A binder for maize polynucleotide adenylyltransferase faces a chemically mixed site, where aromatic and aliphatic side chains lie beside acidic groups and exposed backbone. It has to cover the nonpolar surface without stranding the polar groups. All structures and outcomes described here are computed, and may not reflect real binding.

The target sequence is: MSKVKNNSGYHGVTEPISLSGPTEKYLMQTAEVEKYLSDARLDERQDEAILREEVLGKLDQTVKAWIKKATRISGYGEQFVHEANAKIFTFGSYRLGVHGPGADIDTLCVVPRHATRNEYFFRWLHDILAEMPEVSELHPVPDAHVPVLGFKINGVSIDLLYANLAHAVIP

The starting binder, a 66-residue minibinder, is: MSKKLTREEKAQIAELIKIFYLRHGDVVEVEVNEDPDSDEAYVEIFLEDGSSYKIYFSDIKEVLRQ

At the outset, the binder's first helix sets F20 against target F91, D106, V146, D159 and L161, while its second helix runs along target residues 87 to 90. Each variant is compared with the reference, the best design so far, and its changes are kept only if it replaces that reference.

For the I13->K + F20->Y + I60->V variant, the interface with the target is predicted to be weaker. In the reference, binder I13 rests on target L165 and binder I60 on target F89. The variant puts a charge at the first contact, shortens the second and adds a hydroxyl to the binder's F20 ring. It has no reliable pose, so the loss cannot be traced to one change.

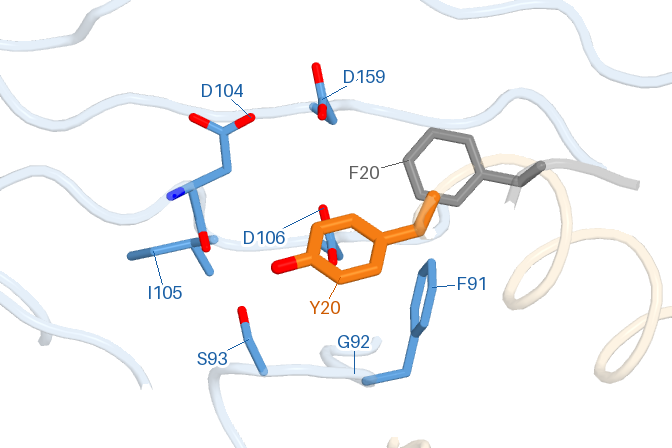
F20->Y, with the variant laid onto the earlier pose near target F91, D106 and D159; the old side chain is gray, the new one orange and the target blue. Throughout, dashed lines are the polar contacts of just the one model drawn; a bond that most other predictions lack is treated as absent in the text.

For the H24->K variant, predicted affinity rises, and it becomes the reference. The histidine in the first helix has no stable contact, whereas the lysine just reaches target D159. A long, positive side chain plausibly suits this acidic patch, although the contact is faint and the pose also shifts.

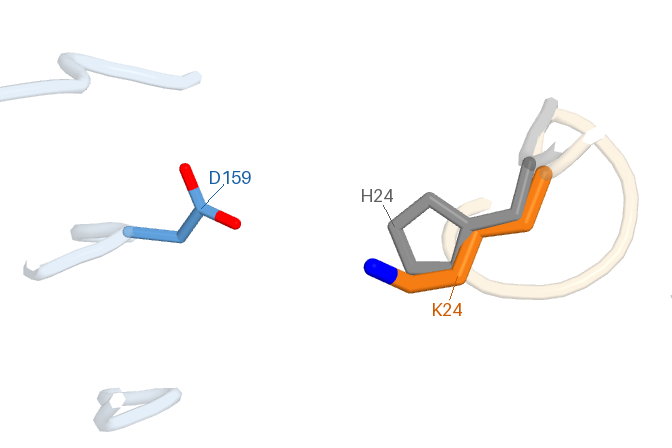
H24->K beside target D159.

Within the binder, E9->R + I17->M + E62->D decreases the expected affinity. The binder adopts a different pose. Its R9 hydrogen-bonds to the backbone of target L165 and A166, and position 17 moves from target F91 to L165. Binder D62 trades packing on target K87 and F89 for a salt bridge to K87 and a hydrogen bond to target N85. These polar gains may not repay the lost aromatic packing.

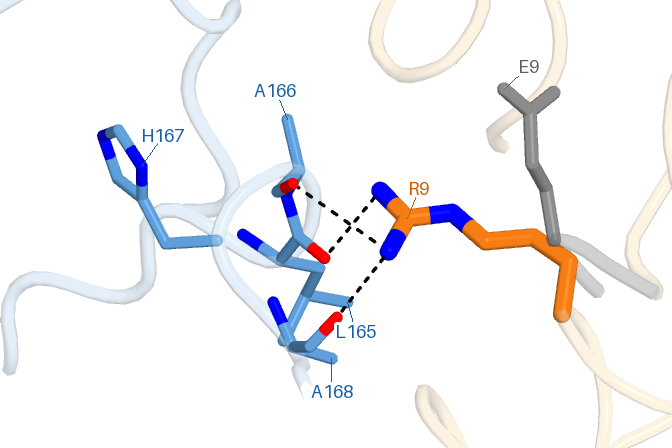
E9->R, with the old binder laid onto the new pose, near target L165, A166 and H167.

Consider D59->F, which is predicted to worsen binding greatly. The aspartate, in the binder's second helix, lies against target L96. A phenyl ring might seem a natural partner for leucine, yet no dependable pose emerges. The ring may be too bulky, or the helix may need a polar residue here.

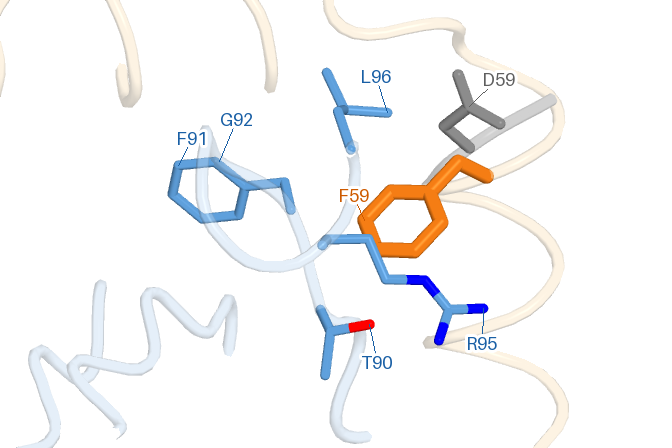
D59->F, with the variant laid onto the earlier pose, near target F91, R95 and L96.

With L16->I + K61->V + E62->D, computed affinity is diminished. Binder position 16 keeps target A163 but loses V146. In the shifted pose, binder position 61 gives up its backbone hydrogen bond to target T90, and position 62 leaves target K87 and F89. Both new β-branched residues favor helices less than those they replace, which may contribute.

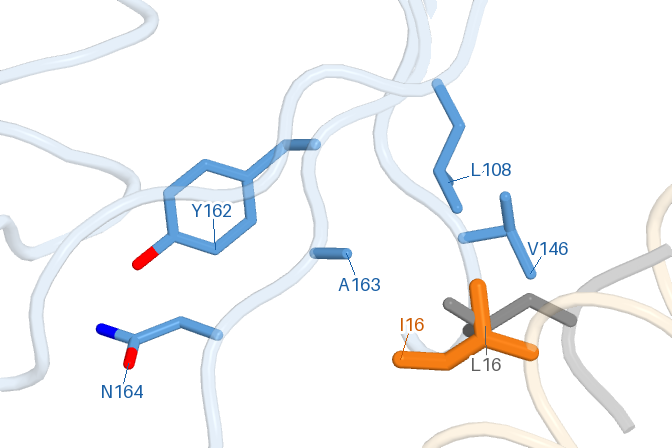
L16->I near target L108, V146 and A163.

D59->P probably leaves the binder holding the target far less tightly, according to the prediction. The reference's contact with target L96 gives way to an unresolved pose. Proline lacks an amide hydrogen and may distort the second helix. Since phenylalanine fares similarly, the simpler inference is that the aspartate itself contributes something that both replacements lack.

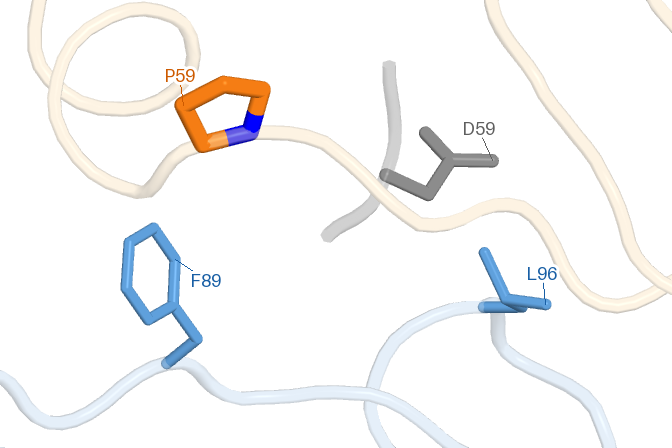
D59->P, with the variant laid onto the earlier pose, near target F89 and L96.

For L16->M + K61->A + L64->M, the modelled interface binds worse. Binder M16 loses the leucine's contacts with target V146 and A163, and binder A61 no longer pairs with the backbone of target T90. Binder position 64 moves from the edge of target D60 onto L165 as the pose shifts. The binder's Q12 and R23 also lose hydrogen bonds to the target backbone, so the new nonpolar contact accompanies losses on both helices.

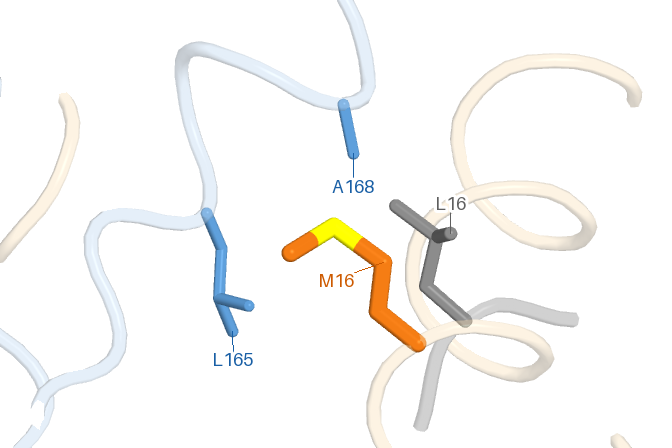
L16->M, with the old binder laid onto the new pose, near target L165 and A168.

For T6->M + L16->Y + E62->L, predicted affinity falls steeply, and the binder cannot be placed with confidence. Its loop residue T6 has no stable contact to lose, whereas L16 sits on target V146 and A163, and E62 on target K87 and F89. Tyrosine may crowd the leucine's space, but the accompanying changes leave that uncertain.

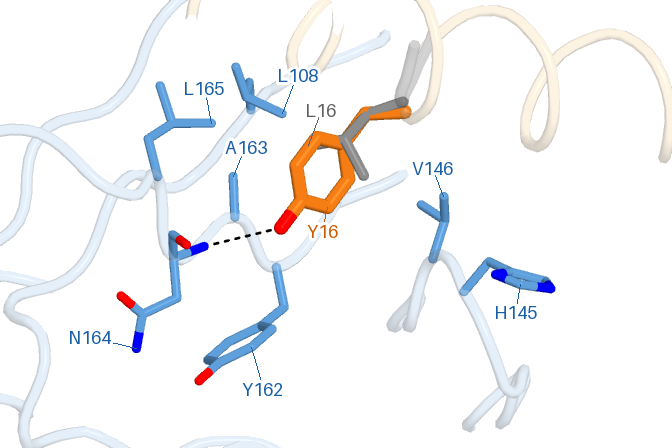
L16->Y near target V146, A163 and L165.

At the binder's C-terminus, Q66->E decreases the computed affinity. Neither residue contacts the target consistently, and binder Q12 loses its packing on target A166. The added negative charge may act indirectly, but the contacts offer no clear explanation.

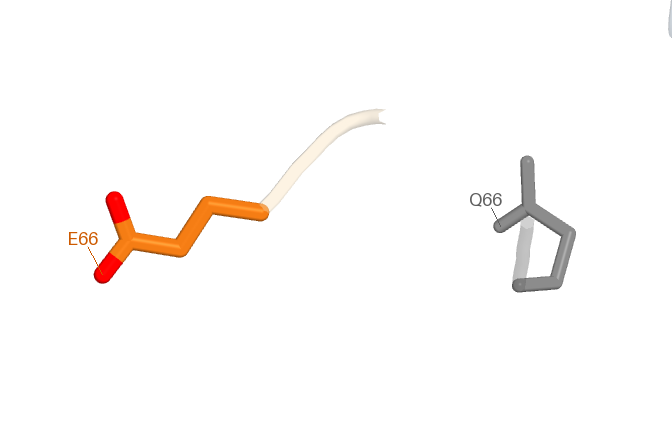
Q66->E, with the old binder laid onto the new pose and no target residue close enough to draw.

Consider K3->L + I19->G + L47->Y, which is expected to improve binding greatly and supplies the new reference. In the binder's N-terminal loop, K3 only grazes target K87, whereas L3 settles on target F89 and P171. This exchange plausibly replaces like-charge repulsion with nonpolar packing. Binder G19 gives up most of the isoleucine's contact with target H145 and V146, and strand position 47 stays off the interface.

Elsewhere, binder E9 gains a hydrogen bond to target H167, and binder R23 packs on target V146. Binder Q12 leaves target L165 and A166 to bond with the backbone of target N164. The leucine offers the most direct explanation, though no variant isolates it.

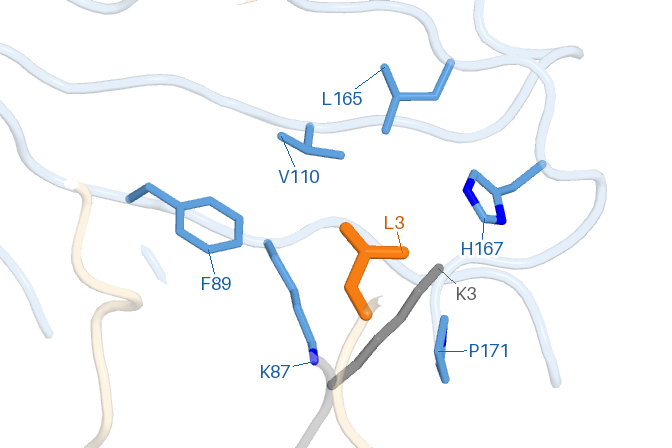
K3->L among target K87, F89 and P171.

With Y21->L + Y53->Q + I60->V, predicted affinity is lower. Binder L21 scarcely reaches target F91, on which the tyrosine rests. In the binder's third strand, Q53 loses the tyrosine's hydrogen bond to the backbone of target G92 and its packing on G92 and L96. Binder V60 leaves target F89. All the replacements are smaller, and together they appear to leave this surface poorly covered.

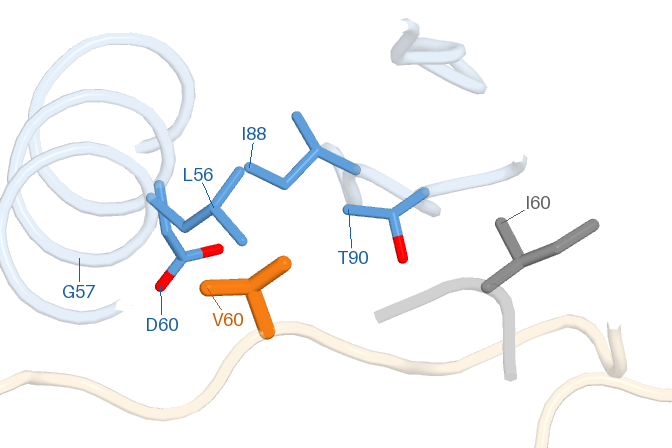
I60->V, with the old binder laid onto the new pose, near target L56, I88 and T90.

K4->E + F20->Y + I60->V is likely, by computation, to leave the binder less tightly bound. Binder Y20 keeps the ring's packing, adds target V146 and hydrogen-bonds to target D106 and D159. Binder V60 stays on target F89, and position 4 still only brushes target H167. Binder R23, however, loses its bond to the backbone of target V146. The hydroxyl's bonds may not repay the cost of stripping water from the carboxylates.

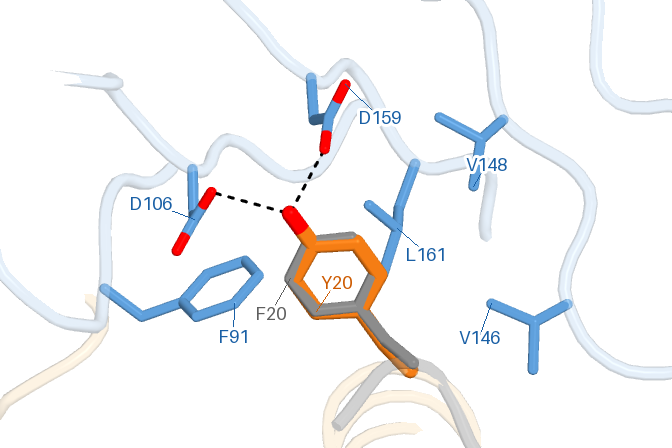
F20->Y among target F91, D106, D159 and L161.

For F20->Y + I60->V + V63->G, the interface is predicted to be much weaker. Binder Y20 and V60 make the same contacts as in the preceding variant. Binder G63 loses the valine's packing on target L56 and I88 and its backbone pairing with I88, while binder Y53 leaves target G92. Glycine removes a nonpolar side chain and loosens helices, making it the likeliest source of the larger drop, although the two variants also differ at position 4.

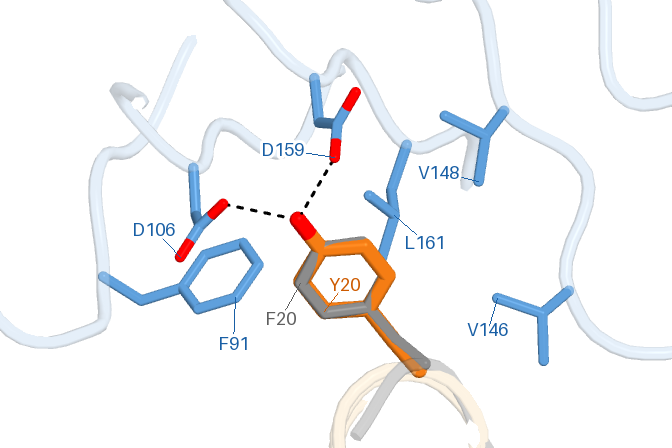
F20->Y near target D106, V146 and D159.

For L3->D + I13->W + F20->Y, expected affinity falls. Binder D3 abandons target F89 and P171, consistent with a nonpolar patch unsuited to charge. Binder W13 extends from target L108 to F89 and L165, and Y20 again bonds to the target's aspartates, but binder Y53 loses target G92. Broader contact at some positions does not appear to offset these losses.

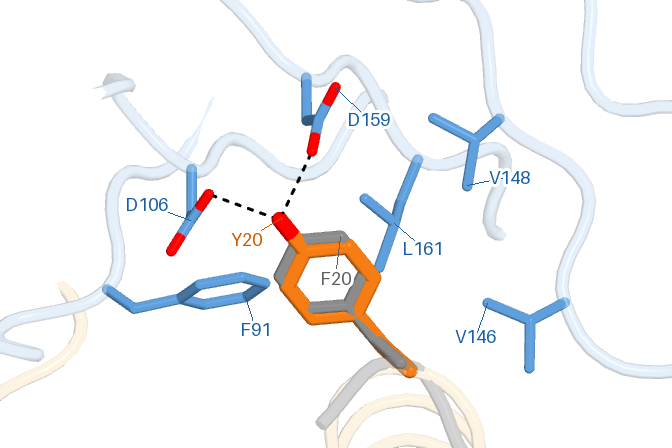
F20->Y beside target F91, D106 and D159.

Within the binder, K4->E + D26->N + R65->N increases predicted affinity, and the variant becomes the reference. Binder E4 now hydrogen-bonds through its backbone to target H167, N65 lightly touches target K87 and P171, and N26 remains off the interface. The pose shifts: binder L5 meets target L165, binder E9 bonds to the backbone of target A166, and binder K24 forms a salt bridge with target D106. Meanwhile, binder I17, I55 and K61 lose contacts with target F91, G92 and T90, respectively. The gain may come from this reseating more than from any one side chain.

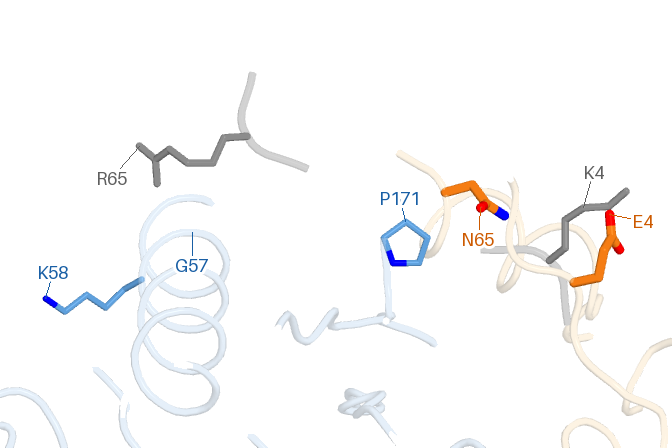
K4->E + R65->N, with target G57, K58 and P171.

Consider Q66->W, which is predicted to worsen binding sharply. In the reference, binder Q66 makes a backbone hydrogen bond to target K87, whereas the tryptophan finds no stable partner. The shifted pose restores some earlier contacts but pulls binder L3 and E4 from target H167 and binder L5 from target L165. Both replacements tried here lower predicted affinity, suggesting that a neutral, polar terminal side chain suits the complex.

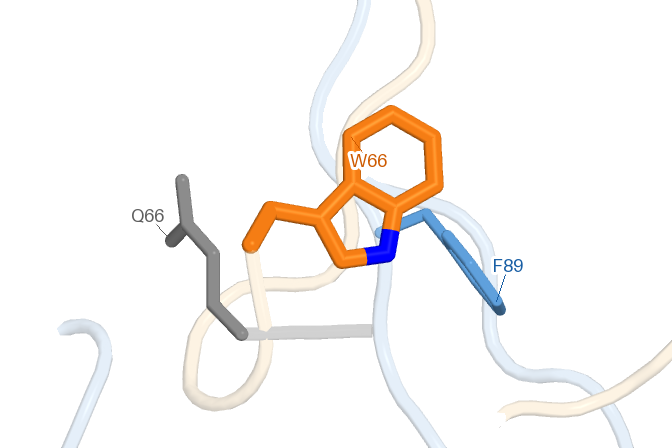
Q66->W, with the old binder laid onto the new pose, near target F89.

The best design therefore carries K3->L + K4->E + I19->G + H24->K + D26->N + L47->Y + R65->N. It is predicted to bind far better than the starting design, with a confidently modelled interface.

Its sequence is: MSLELTREEKAQIAELIKGFYLRKGNVVEVEVNEDPDSDEAYVEIFYEDGSSYKIYFSDIKEVLNQ

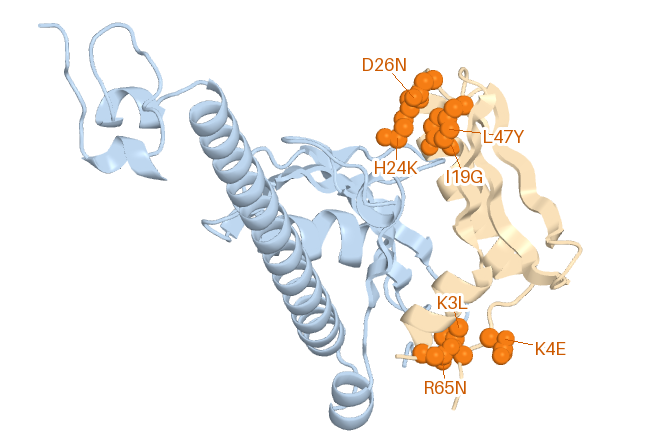
The final complex, with the target pale blue, the binder pale orange and side chains that differ from the start as orange spheres.

The predictions favor nonpolar coverage with selectively placed polar partners. On the binder, F20 and Y21 cover target F91, I13 and L16 meet target L108 and A163, and I55, I60 and V63 gather on target F89. Leucines at binder positions 3 and 5 extend this coverage to target P171 and L165. Positive side chains at binder positions 23 and 24 complement target D143 and D106, while binder E9, Q12 and Y53 hydrogen-bond to the target backbone.

Single changes argue for keeping binder D59 and Q66, and against a ring or proline at 59 and an acid or tryptophan at 66. Less certainly, because the evidence comes from combined changes, the predictions disfavor charge at binder position 3, replacing L16, and shrinking Y21, Y53, I60 or V63. Tyrosine at binder position 20 appears only in variants predicted to bind less well, even where it adds hydrogen bonds.